Biochemist: Our target is a heavy metal transporter from Pandoraea, possibly just one domain of it.

Its sequence is: MIGSRQKGYRSSGSPPDSPNLEPVGQLLKEYIMQVQVEGMSCGHCVKAVTRAITERDAAAKVNVDLGAGRVDVDSRLSPAEVTAAIADAGYTVKGTN

The starting binder, an antibody Fv, is: VH: DVQLQESGPSLVKPSQTLSLTCSVTGDSSKIYHWSWIRKFPGNRLEYMGFVHVKGSTNYNPSLKSRISITRDTSKNQYYLDLNSVTTEDTATYYCANNPGEYWGQGTLVTVSA VL: DIVLTQSPATLSVTPGNSVSLSCRASQSVEKILHWYQQKSHESPRLLIKYASIRNSGIPSRFSGSGSGTDFTLSINSVETEDFGMYFCQQNYDDPFTFGGGTKLEIK

Here is the predicted structure of the unmutated complex.
Amino acid sequence: MIGSRQKGYRSSGSPPDSPNLEPVGQLLKEYIMQVQVEGMSCGHCVKAVTRAITERDAAAKVNVDLGAGRVDVDSRLSPAEVTAAIADAGYTVKGTN
Amino acid sequence: DVQLQESGPSLVKPSQTLSLTCSVTGDSSKIYHWSWIRKFPGNRLEYMGFVHVKGSTNYNPSLKSRISITRDTSKNQYYLDLNSVTTEDTATYYCANNPGEYWGQGTLVTVSA
Amino acid sequence: DIVLTQSPATLSVTPGNSVSLSCRASQSVEKILHWYQQKSHESPRLLIKYASIRNSGIPSRFSGSGSGTDFTLSINSVETEDFGMYFCQQNYDDPFTFGGGTKLEIK
Repeated sequence: MIGSRQKGYRSSGSPPDSPNLEPVGQLLKEYIMQVQVEGMSCGHCVKAVTRAITERDAAAKVNVDLGAGRVDVDSRLSPAEVTAAIADAGYTVKGTN
Repeated sequence: DVQLQESGPSLVKPSQTLSLTCSVTGDSSKIYHWSWIRKFPGNRLEYMGFVHVKGSTNYNPSLKSRISITRDTSKNQYYLDLNSVTTEDTATYYCANNPGEYWGQGTLVTVSA
Repeated sequence: DIVLTQSPATLSVTPGNSVSLSCRASQSVEKILHWYQQKSHESPRLLIKYASIRNSGIPSRFSGSGSGTDFTLSINSVETEDFGMYFCQQNYDDPFTFGGGTKLEIK
């Protein structure tokens, strides 16, 4: 079973003999969380969700696709932390991927 | 299936408060924003504001000193209060979600001495 | 306020022909632009949400396009039940606003 579920090409906290991946943008891309969210409908929703995430990680990059009901998050936060932030903003997380 | 129905007075005197109720039946669990919209004579629509299911509100600044939108989740009802009305508040009032997939049938409110 | 300008104000069409209705925003609303139909004595009916997504139950002859400031509602092969008022709405920023409407009438 060859699941290619690989988070970027980074090794964090690895011993010196672990290979570091080359810092090539395409090969070094971070894993972007995609969160399916119910209840977002307007520009206020975009701002509320973005703020809830950036308050916890100021460096996060957040994209909200209102038509798809999806939030894309590039952040150091875990999926559970992102889910909690969105729930605290008043919306229902239907799934993460 | 969600159904909305406005109720309240059809005639209000100037300087009084216009109070309307939106009654909701059916499964509204996927609706997070409850709005009031009005249509003036001449087909001009104005978005008045919303209340979110967690209680936060957003009001049109032109109405902010006069408007209150509230809810009673136990009755599945949403309310509009508009203070200090004038004849210029004569309109058909609708409740709806946002964007408005579900609308009430509208209620004409006339403000007249 | 974000002003939505709809044109034309009135559009006369023979059933069976196709039409396009315009909505222009005074500043970008990205894709947060919706289209409604309102017939006489009825409540508004959501046709298109987020510029291009047809609402459930809306016939495929209705379609929407655009982003930013320029938006179009297209009706292919207009039917007699399509006559009435058409409004665009933005809920991108406060206050949320509607366009002034386009009346679609029989030629």

Where do they meet?

Structural biologist: The site runs from strand residue E38 through the loop carrying S41 and C42 into a helix at G43 and H44. Beside it lie G90, Y91 and T92, and a loop bearing L66 and G67. Target residues have no prefix, while H: and L: mark the binder's heavy and light chains, each numbered sequentially rather than by an antibody scheme. All structures here are computed, so every effect on binding is a prediction, not a measurement.

Biochemist: How does the first candidate, H:Y32W + L:Y50L, fare?

Structural biologist: It is far inferior to the start by the score. Originally, H:Y32 in CDR-H1 hydrogen-bonds to E38 and T92 and rests against G39 and Y91. L:Y50 in CDR-L2 bonds to the S41 backbone and lies against L66 and G67. With both swaps, the antibody cannot be placed reliably on the target, so there are no new contacts to interpret and neither swap can be singled out.

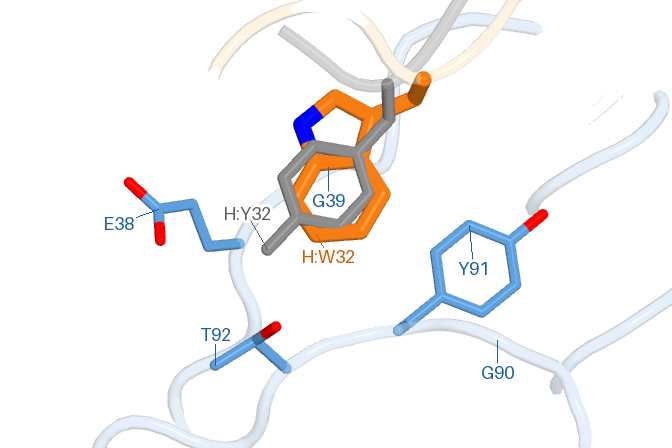
H:Y32W is shown near E38, G39, Y91 and T92, with the old side chain gray, the new one orange and target residues blue. Throughout, dashed lines are the polar contacts of just the one model drawn; the text counts only contacts that most of the models share.

Biochemist: What about L:I32L in CDR-L1?

Structural biologist: That gives a predicted gain and becomes the working design. Isoleucine touches L66, whereas leucine reaches C42 as well, and elsewhere H:H33 settles against Y91. Moving the side chain's branch outward probably fits this nonpolar patch better.

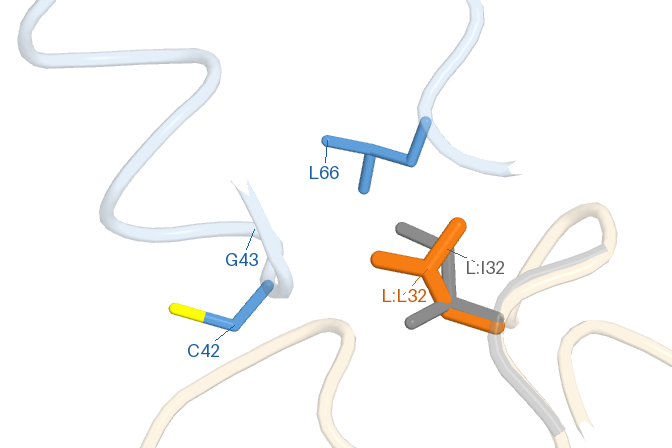
L:I32L is shown with C42, G43 and L66.

Biochemist: On that background, what does H:N98S do?

Structural biologist: The score is essentially unchanged, and the swap is not kept. This CDR-H3 asparagine hydrogen-bonds to S41 through its own backbone, while serine only grazes S41. The asparagine side chain seems to contribute little.

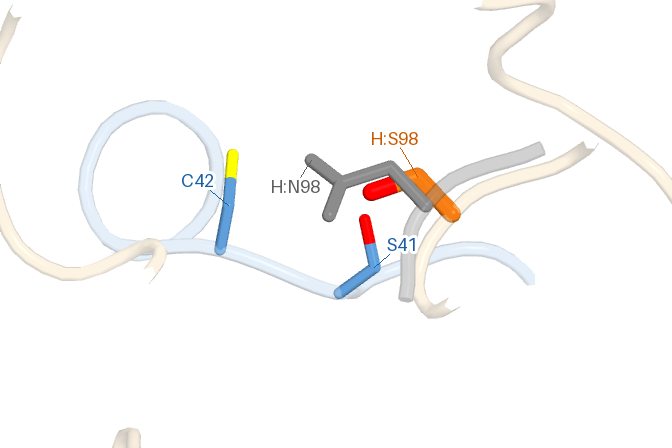
H:N98S appears beside S41 and C42.

Biochemist: And the same exchange in CDR-L3, L:N91S?

Structural biologist: It brings a large predicted loss. Serine preserves the asparagine's hydrogen bonds to the S41 and G43 backbones but gives up the packing against C42. H:N98 and H:P99 gain contacts with S41, yet H:K30 leaves E38, H:H33 leaves Y91, and H:H52 loses its bond to G90. My inference is that asparagine fills the space by C42 and helps seat the whole Fv.

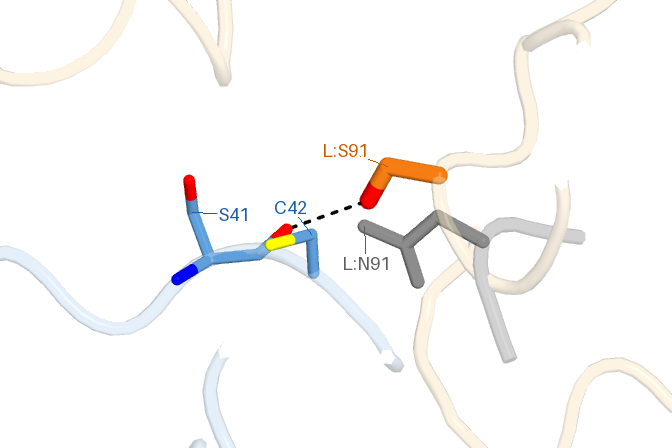
L:N91S is drawn with S41 and C42.

Biochemist: What happens with L:Y50L + L:F96K?

Structural biologist: By the score, it is far inferior to the working design. Leucine retains L66 but loses the tyrosine's bond to S41 and its packing against S41 and G67, and L:I53 also parts from G67. In CDR-L3, lysine touches C42 as phenylalanine does. Either the missing tyrosine or a positive charge in a fairly nonpolar spot could be responsible.

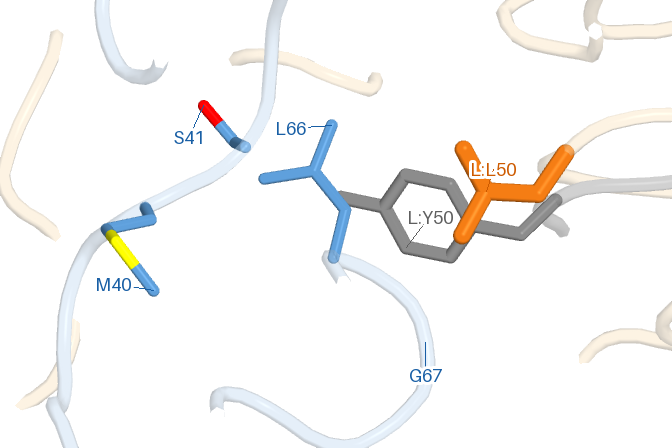
L:Y50L is shown among M40, S41, L66 and G67.

Biochemist: Suppose the serines come together, as H:N98S + L:N91S?

Structural biologist: The predicted loss is large. H:S98 keeps the backbone bond to S41, but L:S91 holds only its backbone bond to G43, losing S41 and C42. L:L32 slips off C42 too. Given the single swaps, L:N91S is the likely cause.

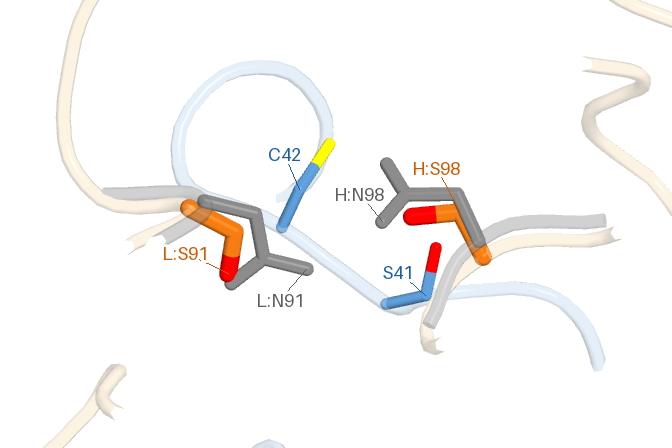
L:N91S and H:N98S appear with S41 and C42.

Biochemist: How about H:P99F in CDR-H3?

Structural biologist: That candidate is far inferior by the score. Proline only brushes S41, while phenylalanine presses against it, and H:N98 trades its backbone bond to S41 for a side-chain one. These contacts do not explain so large a drop. Perhaps the loop needs proline's rigidity or cannot accommodate the bulk.

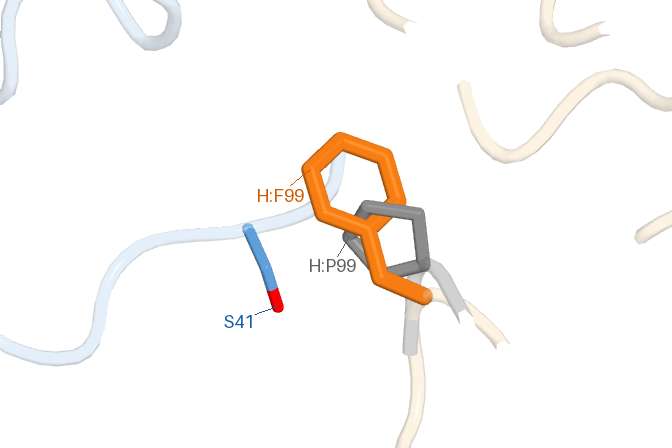
H:P99F is drawn next to S41.

Biochemist: What does H:K30I do in CDR-H1?

Structural biologist: It gives a predicted loss. Lysine lies along E38, which isoleucine scarcely reaches. The H:H33 contact with Y91 and the H:H52 bond to G90 also disappear. A long, positive side chain plausibly suits the acidic E38, although no salt bridge is modeled.

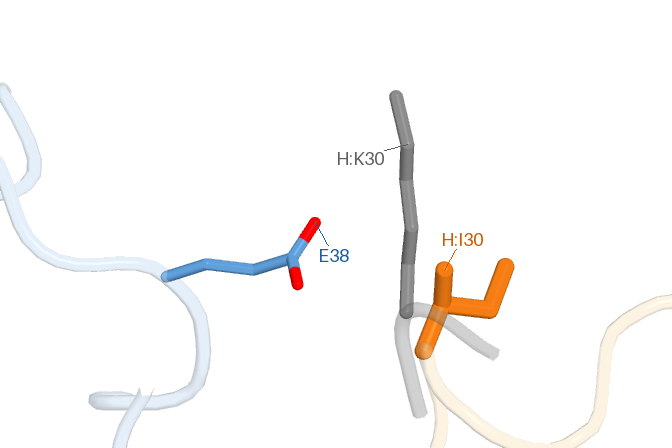
H:K30I is shown beside E38.

Biochemist: And H:Y32L by itself?

Structural biologist: A large predicted loss follows. Leucine still meets G39 and Y91, but the tyrosine's hydrogen bonds to E38 and T92 vanish, along with its packing against E38 and G90. H:H33 loses its bond to S41, and H:H52 its packing against G90 and Y91. Nonpolar bulk alone seems inadequate at this partly polar patch.

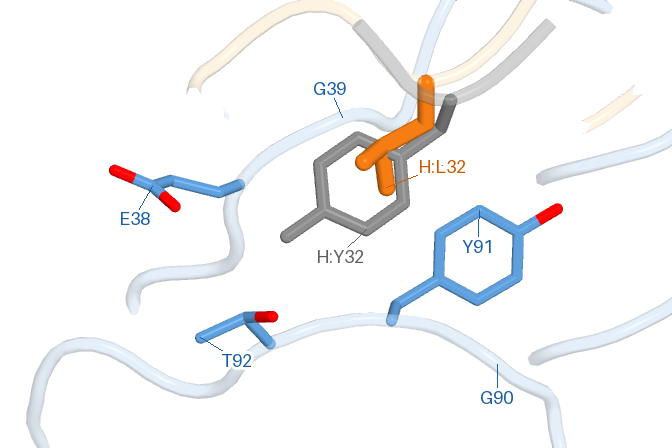
H:Y32L appears among E38, G39, G90, Y91 and T92.

Biochemist: Where does L:F96V land?

Structural biologist: About level with the working design, so it is not adopted. Phenylalanine touches C42, whereas valine makes no lasting contact, and the H:H33 bond to S41 drops out. Both the ring and that bond appear dispensable.

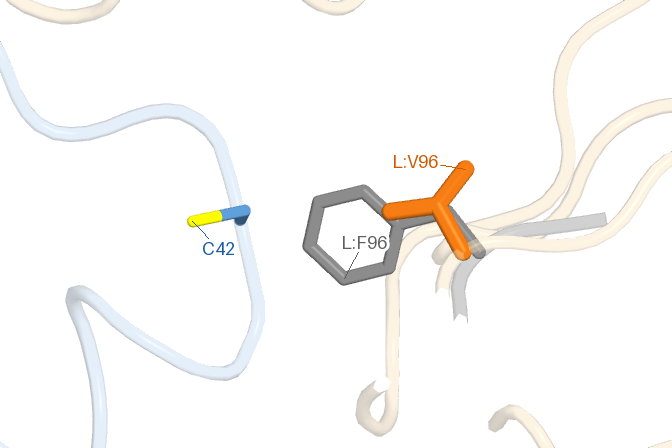
L:F96V is drawn with C42.

Biochemist: What about adding a hydroxyl in CDR-H2, with H:F50Y?

Structural biologist: The prediction is neutral, and phenylalanine stays. Either ring rests against the target's H44, and tyrosine adds a hydrogen bond to it. That bond may merely repay the cost of taking the polar groups out of water.

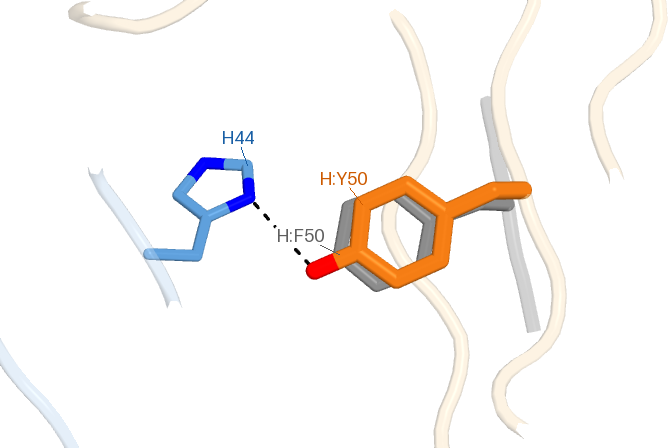
H:F50Y is shown beside the target's H44.

Biochemist: How does H:S56E + L:F96Q compare?

Structural biologist: It is superior by the score, and both swaps join L:I32L in the working design. H:S56 in CDR-H2 has no stable contact, but the longer glutamate lies against H44 and hydrogen-bonds to it. Glutamine at L:96 only skims C42, where phenylalanine packs. A carboxylate is a good partner for histidine, which makes H:E56 a tempting explanation, but neither swap is tested alone.

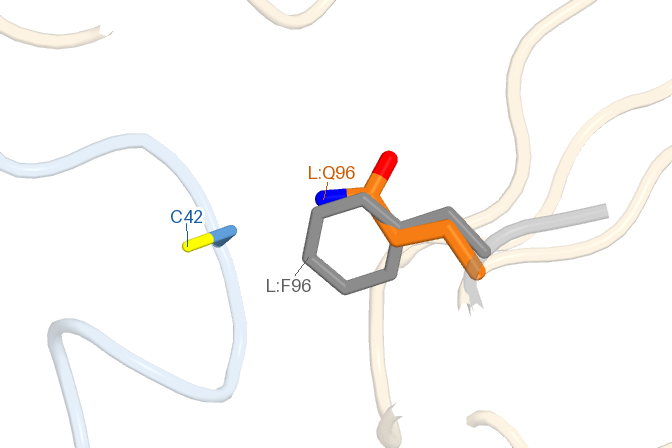
L:F96Q appears next to C42.

Biochemist: From there, what does H:N58F do?

Structural biologist: It makes no appreciable difference to the score and is left out. By now this CDR-H2 asparagine hardly reaches H44, and phenylalanine finds no steady partner, though L:D94 gains a hydrogen bond to H44. The position looks peripheral in this design.

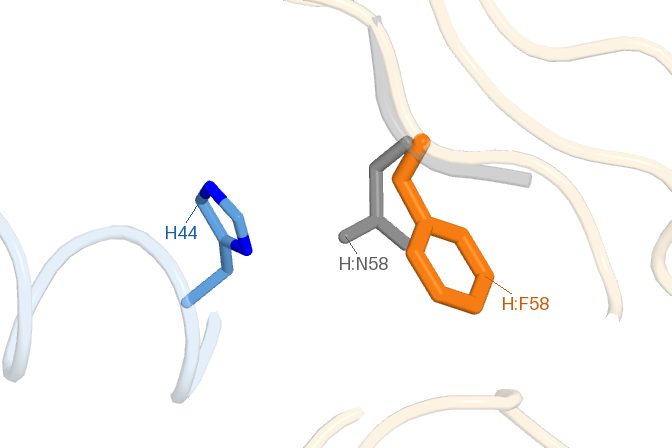
H:N58F is drawn near the target's H44.

Biochemist: And H:Y32I + L:D94S?

Structural biologist: Together they produce a large predicted loss. Isoleucine keeps only G39 of the tyrosine's partners, while H:K30 comes away from E38 and H:H33 from Y91. In CDR-L3, aspartate has just a glancing contact with H44, and serine has none that persists. The H:Y32L result makes me suspect the heavy-chain swap, though this pair cannot prove it.

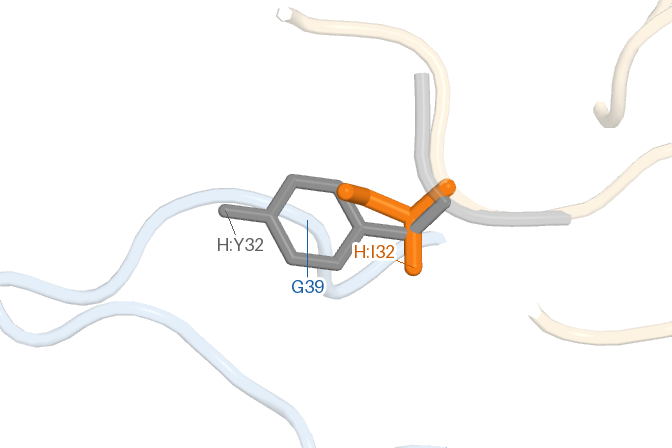
H:Y32I is shown with G39, the old binder laid onto the new pose.

Biochemist: What if the ring stays, with H:Y32F?

Structural biologist: That is far inferior by the score. Phenylalanine still lies against E38 and G39, but it cannot hydrogen-bond to E38 or T92 and no longer packs against Y91. H:H33 also loses its bond to Y91. Since only the hydroxyl is removed, this is the clearest sign that its hydrogen bonds matter.

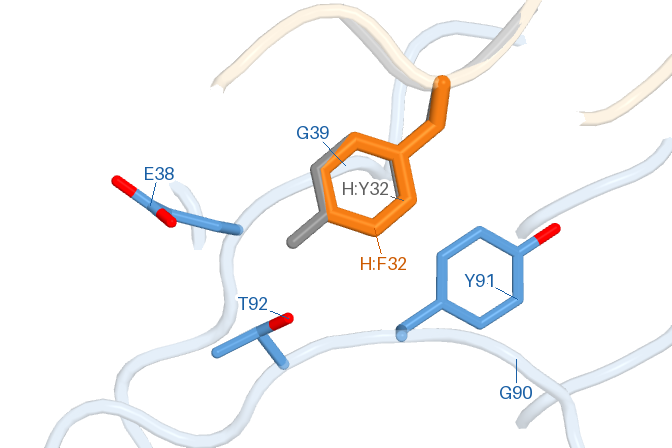
H:Y32F appears with E38, G39, G90, Y91 and T92.

Biochemist: Which design comes out best overall?

Structural biologist: The one carrying L:I32L + H:S56E + L:F96Q. It is far superior to the start by the score, and its interface is modeled with confidence.

Its sequence is: VH: DVQLQESGPSLVKPSQTLSLTCSVTGDSSKIYHWSWIRKFPGNRLEYMGFVHVKGETNYNPSLKSRISITRDTSKNQYYLDLNSVTTEDTATYYCANNPGEYWGQGTLVTVSA VL: DIVLTQSPATLSVTPGNSVSLSCRASQSVEKLLHWYQQKSHESPRLLIKYASIRNSGIPSRFSGSGSGTDFTLSINSVETEDFGMYFCQQNYDDPQTFGGGTKLEIK

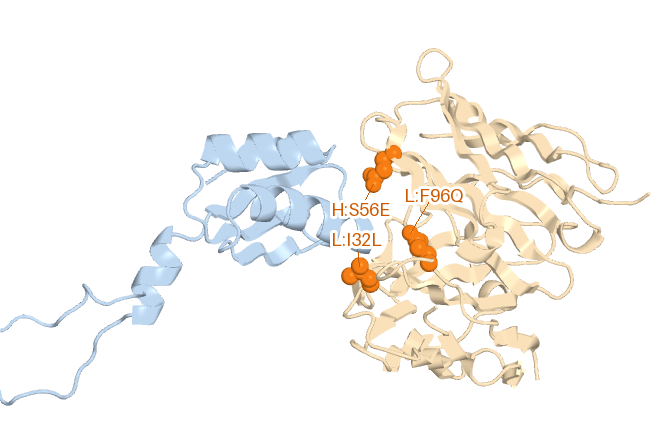
The whole final complex shows the target in pale blue and the binder in pale orange, with side chains that differ from the start as orange spheres.

Biochemist: So what does this target want from a binder?

Structural biologist: The predictions favor tyrosine at H:32, with its hydroxyl reaching E38 and T92, and asparagine at L:91 against S41, C42 and G43. They also favor proline at H:99, lysine at H:30 beside E38, and leucine at L:32 spanning C42 and L66. Glutamate at H:56, facing H44, is favored together with glutamine at L:96. Tyrosine at L:50 looks worth keeping, although it is only ever replaced alongside another swap. The final model also has H:H33 bonding to Y91, H:H52 to the G90 backbone, and a salt bridge from L:D93 to K47, none of them tested directly.

The swaps at H:50, H:58 and H:98 are tolerated without predicted benefit, as is valine at L:96. The predictions argue against removing the H:32 hydroxyl, shortening L:91 to serine or putting a bulky aromatic at H:99, and an added contact alone is no assurance of a predicted gain.